# Reading a nanobody's contacts with an anti-anti-sigma regulatory factor

The target is the anti-anti-sigma regulatory factor from Micromonospora, possibly one domain of it: MSRMTCEVREGSPVTVVRLHGGLDLSSMRSVHRALDRCLVAQPDALVVDLGDVTVRDRLALSVFAAAARRAAGWPAVPFVLCAPPPEAASWLAESTAGRAVPVRRDVAEAARTAGAPPRPAYGPGWSP

The binder is a nanobody, and the starting design is: QVQLVESGGGLVQAGGSLRLSCTASGYTISGYNMAWYRQAPGKERELVAAINPGGSTKYADSVKGRFTISRDNTKNTVSLQMDSLKPEDTAVYYCNALYMGRGGADFERFWGQGTQVTVSS

Here is the predicted structure of the unmutated complex.
């Protein structure tokens, strides 16, 4: 049984979900539930970091296209993936459903794409 | 250049009313989801109210029945009528425009600079 961990960082400028572990048909349900909870909370934007994901079954990647479709509903939430492993990157580029999902290199670029506010409450001379 | 400019903020006594206005320049708002967000000191930015191109609205539970969002596409303006104001409504209020293409793949988002609302007890 594949183990998938979903680490959620709610906040400004975006909510970030980091996924860790193997993605297959058994683990995609936990990913679906985590993304659904995030979308119900109606964040400014939702970014999913795939940098520590091992794709074990390409069919499970459809969970991200489904999330993007739900995010485009009402009220709409910008939804962006980042740091996909090679198998995920190939699927996103090759499939009609996958090409509908925005993809970026890392969290910073994904947050910029999702339309996060320019430079947060911390300006020059301030730190988080 | 695309800009959203908020106005109408200020200081008001608890129980009072304010009307915020947001005017867009550089594009038309007719195809955009428009929203008001707020951020109080030390807290995260939160959605207050949203309105889509078709006129459907959504409100945060904390403001339902007290706040009303509206849009006027001919004036390129979205407004927030805030009644029965409470000290807890004190925040910087931001206007937001979001275009969301089919399937979420193509989106465009703009933020205003914010306008301060202060509700004194």
């Amino acid at each position: 049984m594949s183990r998938m961990t979903c680490e959620v960082r709610e906040g400004s400028p975006v909510t970030v979900v980091r996924l860790h572990g193997g993605l297959d048909l058994s683990s995609m349900r936990s990913v679906h539930r985590a993304l659904d909870r995030c979308l119900v909370a109606q964040p400014d934007a939702l970014v999913v970091d795939l940098g520590d994901v091992t794709v074990r079954d390409r069919l499970a990647l459809s969970v991200f296209a489904a999330a993007a479709r739900r995010a485009a509903g009402w009220p709409a939430v910008p939804f962006v993936l980042c740091a996909p492993p090679p198998e995920a990157a190939s699927w996103l580029a090759e499939s009609t459903a996958g090409r509908a999902v925005p993809v970026r290199r890392d969290v910073a670029e994904a947050a910029r794409t999702a339309g996060a506010p320019p430079r947060p409450a911390y300006g020059p001379g301030w730190s988080p | 250049q695309v800009q959203l400019v908020e106005s109408g903020g200020g200081l008001v006594q608890a129980g009072g009313s304010l009307r915020l206005s947001c005017t867009a320049s550089g594009y038309t708002i007719s195809g955009y989801n428009m929203a008001w967000y707020r951020q109080a000191p030390g807290k995260e930015r939160e959605l207050v109210a949203a309105i889509n191109p078709g006129g459907s609205t959504k409100y945060a539970d904390s403001v339902k029945g007290r706040f009303t969002i509206s849009r006027d596409n001919t004036k390129n303006t979205v407004s927030l009528q805030m009644d029965s104001l409470k000290p807890e409504d004190t925040a910087v209020y931001y206007c937001n425009a979001l275009y969301m293409g089919r399937g979420g793949a193509d989106f465009e988002r703009f933020w205003g600079q914010g306008t301060q609302v202060t509700v004194s007890s």

Every structure and every outcome below is a prediction model's view of the interface, not a laboratory measurement. Residues are numbered sequentially along each chain, not by an antibody scheme.

## Where CDR2 and CDR3 meet the target

Problem: The first variant carries N52S/F107I, one substitution in CDR2 and one in CDR3. Both new side chains are smaller. Does the pair help?

Solution: Predicted binding is stronger, and this variant becomes the working design. S52 still touches the target's W74, as N52 did. F107 lay against the target's P78, V80, P102, T113 and A114, while I107 keeps only P78 and A114. The binder's E44 also loses its contact with G11. Fewer contacts with a better result is not something the contacts explain, and the two substitutions share the credit.

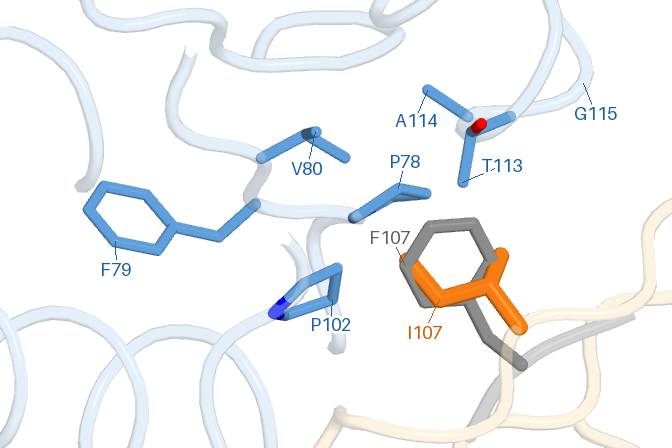
F107I, with the old side chain in gray, the new one in orange and target residues, including P78, P102 and A114, in blue. Only one of the repeated predictions is pictured each time, with dashes for its possible hydrogen bonds; some don't hold up in repeat predictions, and the text doesn't count them.

Problem: Next come S56R in CDR2 and R109G near the end of CDR3. One adds a long charged side chain and the other removes one. What happens to the interface?

Solution: This variant is far less likely to bind, by the model, and the working design stands. Before the change, S56 touches W74, while the side chain of R109 hydrogen-bonds to the backbone of D44 and rests on P78 and G115. Afterwards the model finds no placement it trusts. Glycine has no side chain to replace those R109 contacts, which may contribute, but S56R could be equally to blame.

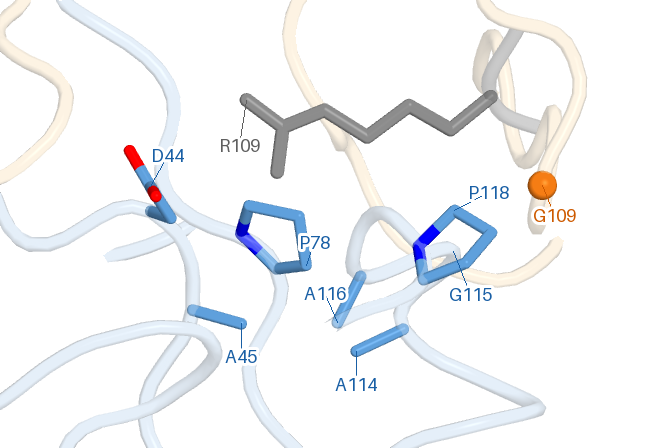
R109G, laid onto the earlier design's pose, with target residues including D44, P78 and G115.

Problem: R109N changes the same CDR3 position alone. Asparagine is shorter and uncharged, but still polar. Is that enough?

Solution: It scores level with the working design, which is kept. The side chain of N109 gives up D44 and P78, and instead hydrogen-bonds to the backbone of A114 and G115 while touching G115. Around it, E44 gains E10, L47 gains Q42 and W111 gains D44, though S56 loses W74. A plausible reading is that the new polar contacts make up for the lost ones.

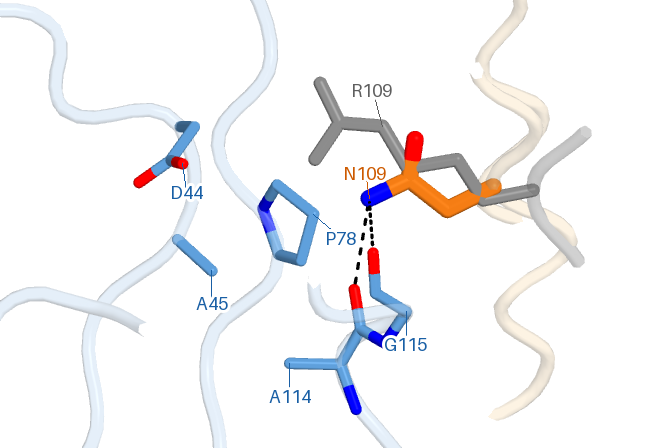
R109N, with target residues including D44, P78, A114 and G115.

## Around W74 and the R99–P102 stretch

Problem: N33D in CDR1 is joined by A105L in CDR3. The first adds a negative charge at almost constant size, and the second enlarges a small hydrophobic side chain. Does either matter?

Solution: Together they score above the working design and are carried forward. D33 stays against W74, just as N33 did. A105 had touched A100 and shared a backbone-to-backbone hydrogen bond with it. That bond is no longer seen, but L105 now covers R99, A100, V101 and P102. E44 regains G11, and S56 loses W74. The larger hydrophobic surface at 105 probably helps, although N33D was never tested apart from it.

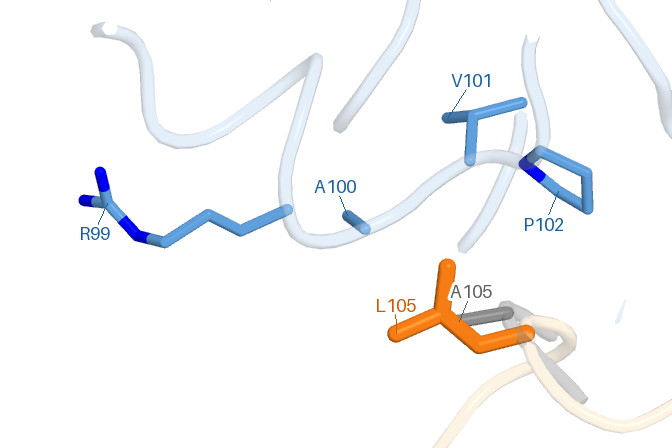
A105L, with target residues R99, A100, V101 and P102.

Problem: T57M, in CDR2, swaps a small polar side chain for a longer hydrophobic one. Can the extra length find something to hold?

Solution: The prediction hardly moves, so the working design is unchanged. T57 makes only marginal contact with W74, and so does M57. The likely reason is that a side chain with so little contact before and after has little influence.

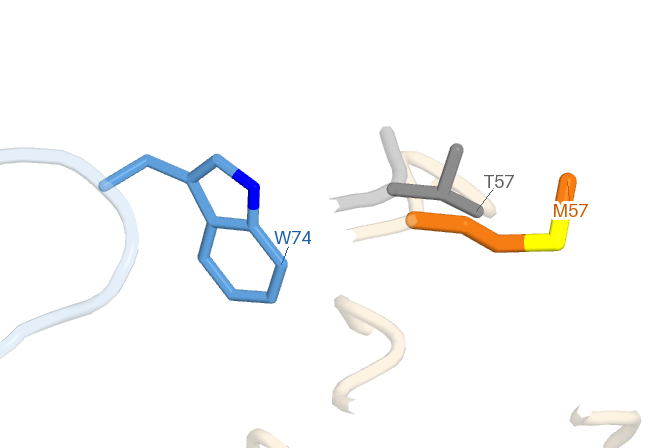
T57M, with target residue W74.

Problem: M100Y/L105I alters two CDR3 positions. Tyrosine brings an aromatic ring and a hydroxyl, while isoleucine is a differently branched relative of leucine. How does the pair fare?

Solution: Predicted binding is far weaker, and the variant is dropped. Yet Y100 keeps all of M100's contacts, with A72, A76, V77 and P78, and its side chain adds hydrogen bonds to the backbone of V77 and F79. I105 loses only R99, keeping A100, V101 and P102. These contacts do not account for so large a fall.

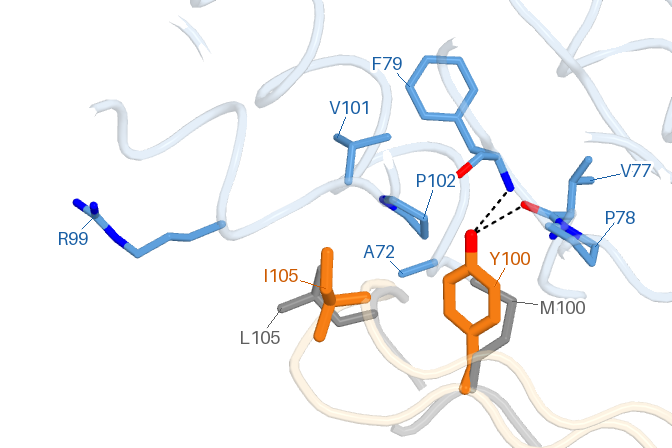
M100Y/L105I, with target residues including A72, V77, F79, R99 and P102.

Problem: L105I returns, this time with I107L. Both substitutions exchange one branched hydrophobic side chain for another of the same size. Is the swap neutral?

Solution: No: the model rates this variant far less likely to bind, and the working design remains. I105 holds R99 and A100 but loses V101 and P102. L107 touches P78 and A114, exactly as I107 did. Side-chain shape, and not just size, may matter here, but the pair does not show at which position.

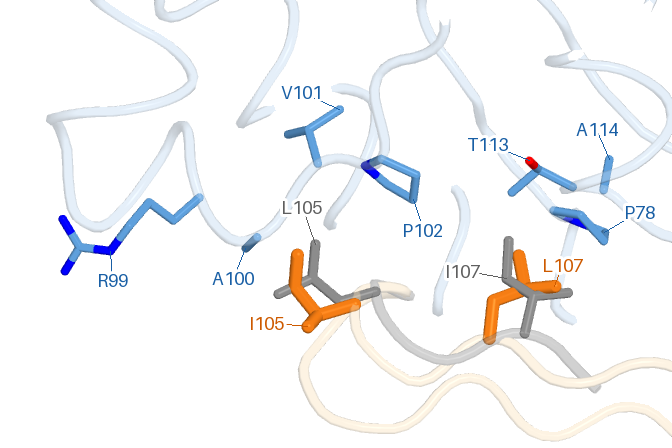
L105I/I107L, with target residues including P78, A100, V101, P102 and A114.

## From the D44 edge back to W74

Problem: R109K is tested alone. Lysine keeps arginine's positive charge on a differently shaped, flexible chain. Does the charge carry the position?

Solution: The variant scores far below the working design, so R109 stays. The side chain of K109 still hydrogen-bonds to the backbone of D44, adds A114 and touches G115, but it leaves P78. The whole binder also shifts: E44 loses G11 and I107 loses A114. Keeping the charge is evidently not sufficient in this prediction, and the disturbed contacts elsewhere may be part of the cost.

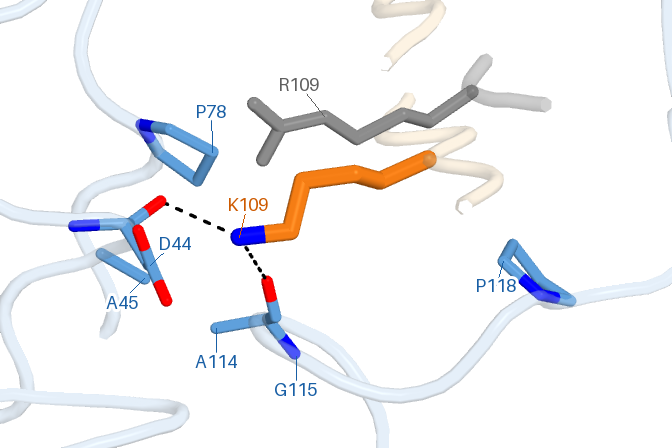
R109K, with target residues including D44, P78, A114 and G115.

Problem: D33Y in CDR1 comes with L98V in CDR3. One side chain becomes large and aromatic, the other slightly smaller. Does the interface accommodate both?

Solution: Predicted binding is much weaker, and the variant is set aside. In the working design D33 touches W74, and L98 touches A76 and P78. The model cannot place the changed binder with confidence, so there are no new contacts to compare. Added bulk at 33 or lost volume at 98 could be responsible, and the pair leaves that open.

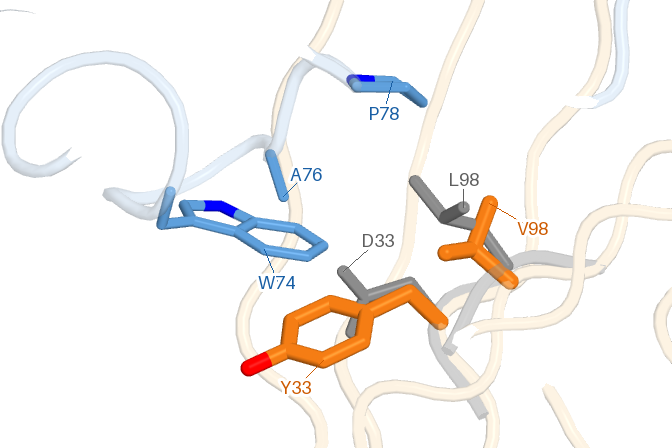
D33Y/L98V, laid onto the earlier design's pose, with target residues W74, A76 and P78.

Problem: I51E in CDR2 and G104S in CDR3 both introduce polar side chains. What do a charge and a hydroxyl do at these positions?

Solution: The result is about even, and the working design is retained. E51 skims W74 as lightly as I51 did. G104 had only a faint contact with P102, whereas the side chain of S104 hydrogen-bonds to the backbone of F79 and touches F79 and P102. Meanwhile M100 loses A72 and L105 loses R99. Those gains and losses may roughly cancel.

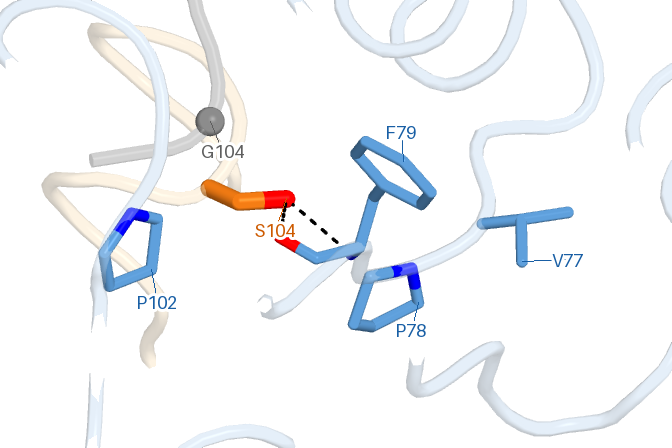
G104S, with target residues V77, P78, F79 and P102.

Problem: D33L/I107H reverses the character of two positions. CDR1 gains a hydrophobic side chain, and CDR3 exchanges one for a polar ring. Can the binder keep its place?

Solution: By the model, it is far less likely to bind, and nothing is carried forward. D33 had touched W74, and I107 had touched P78 and A114. No trustworthy placement emerges for the variant. A polar histidine may suit the hydrophobic surroundings of 107 poorly, though D33L may be just as much at fault.

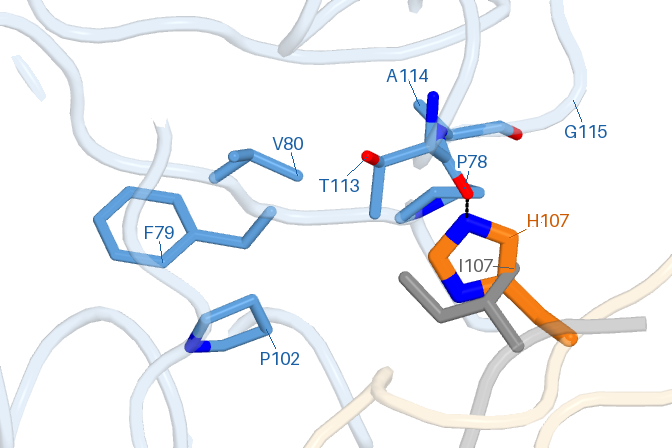
I107H, with target residues including P78, P102 and A114.

Problem: S52L in CDR2 is combined with I107V in CDR3. The first is larger and hydrophobic, and the second trims isoleucine slightly. Are these gentler changes?

Solution: The variant falls far below the working design, which stays in place. S52 had rested on W74, and I107 on P78 and A114, but the model no longer gives a dependable pose. The added bulk at 52 and the lost volume at 107 are both possible causes.

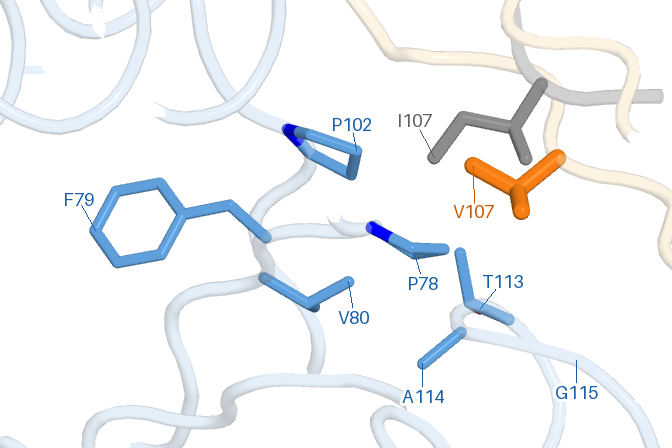
I107V, with target residues including P78, P102 and A114.

## The W74–P75 corner and the CDR3 strip

Problem: K58Y is a single substitution in CDR2, replacing a flexible charged side chain with an aromatic one. What does the target make of it?

Solution: Predicted binding improves, and Y58 enters the working design. K58 touched only P75, while Y58 covers both W74 and P75. The binder's L47 gains P75 as well. Since nothing else changed, the gain belongs to this substitution, probably because an aromatic side chain suits a neighboring tryptophan and proline.

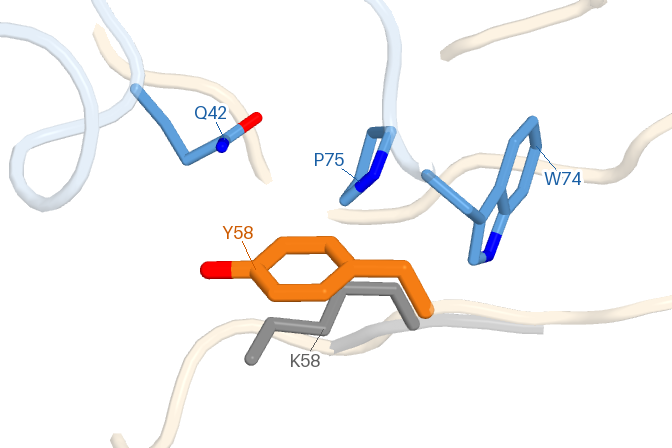
K58Y, with target residues Q42, W74 and P75.

Problem: L105A/I107F restores the starting side chains at both CDR3 positions. Can a large ring at 107 compensate for a small side chain at 105?

Solution: The model predicts weaker binding, and the working design holds. A105 has only slight contact with A100 and P102, where L105 covered R99 through P102. F107 does reach P78, V80, P102, T113 and A114. However, the pose shifts and M100 loses V77 and P78. The smaller side chain at 105 may be the main cost, but the pair cannot prove it.

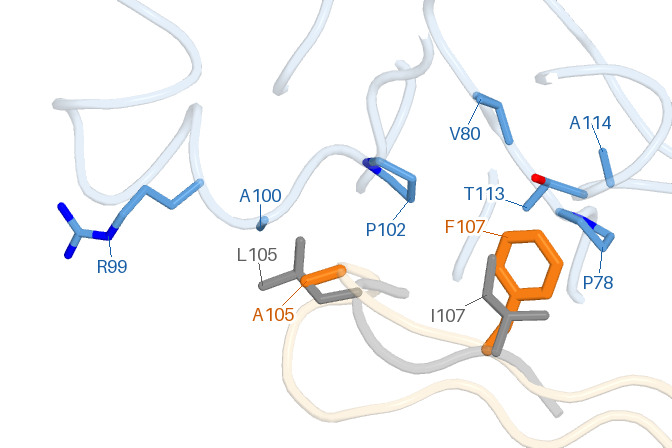
L105A/I107F, with target residues including P78, V80, R99, A100 and A114.

Problem: L98V/I107V trims two hydrophobic CDR3 side chains by a small amount each. Does so little volume count?

Solution: Predicted binding drops sharply, and the variant is rejected. L98 had touched A76 and P78, and I107 had touched P78 and A114. No reliable pose remains. Both positions face P78, so losing volume at the two together may loosen the fit there.

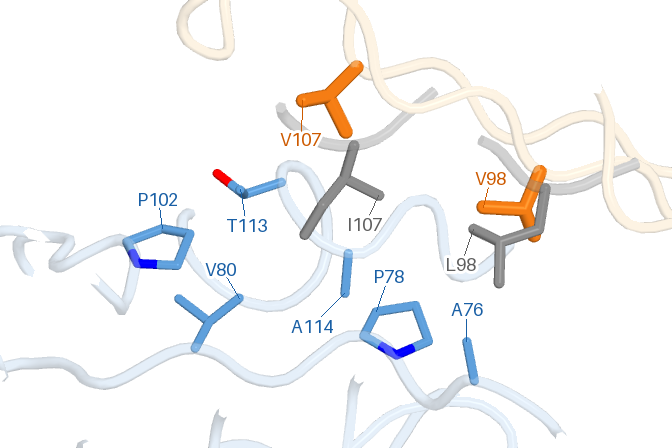
L98V/I107V, laid onto the earlier design's pose, with target residues including A76, P78 and A114.

Problem: D33N/S52Y changes two neighbors of W74. CDR1 loses its negative charge, and CDR2 gains a large aromatic side chain. Does W74 welcome the ring?

Solution: This variant scores far below the working design, which is kept. Both N33 and Y52 still touch W74, as D33 and S52 did, so the contacts give no reason for the fall. Lost charge and added bulk are both candidates.

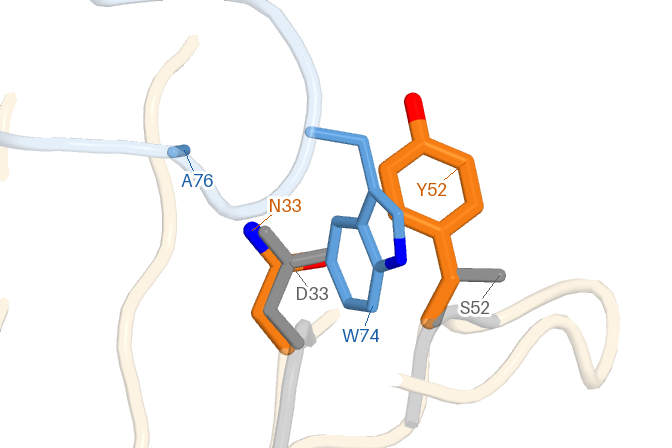
D33N/S52Y, with target residues W74 and A76.

## The finished design

The overall best is the variant that gained Y58. It differs from the start by N33D/N52S/K58Y/A105L/F107I, and its predicted binding is far stronger. The final design is: QVQLVESGGGLVQAGGSLRLSCTASGYTISGYDMAWYRQAPGKERELVAAISPGGSTYYADSVKGRFTISRDNTKNTVSLQMDSLKPEDTAVYYCNALYMGRGGLDIERFWGQGTQVTVSS

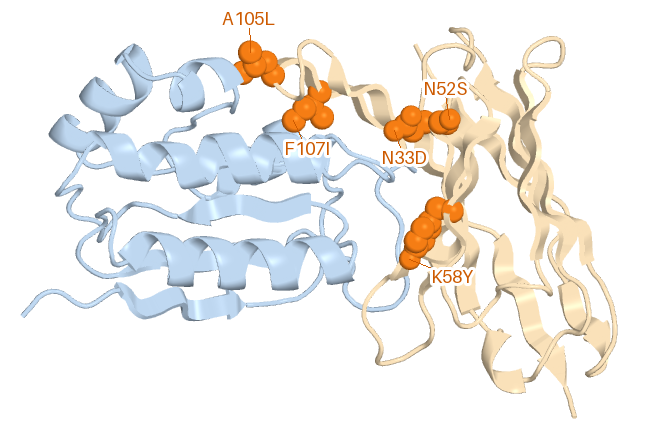
The whole final complex, with the target in pale blue, the binder in pale orange and the side chains that differ from the start as orange spheres.

## What this target wants from a binder

The predictions favor a binder that surrounds the target's W74 with compact side chains and one well-placed ring. D33, A50 and S52 all touch W74, and Y58 spans W74 and P75. The aromatic side chain at 58 has the clearest support, because it was tested alone. At 33 and 52, larger side chains appeared only in losing pairs, so avoiding them is sensible but unproven.

CDR3 supplies a hydrophobic strip. L98 and M100 cover the A76–P78 region, L105 lies along R99 to P102, and I107 meets P78 and A114. The predictions favor leucine at 105 over alanine or isoleucine, and isoleucine at 107 over the alternatives, but every one of those comparisons involved a second substitution. Valine at 98 also failed only in company.

At the D44 edge, arginine at 109 is the safest choice. Lysine alone was far worse, so positive charge is not enough, while asparagine alone was about even in an earlier working design. Glycine fared badly, though alongside S56R. Framework residues help here too: R45 forms a salt bridge with D44, and the side chain of E44 hydrogen-bonds to the backbone of S12.

Positions 51, 57 and 104 look more permissive, since the changes tried there made little difference. A good contact list is not sufficient, however: some variants kept nearly all their contacts and were still predicted to bind far less well.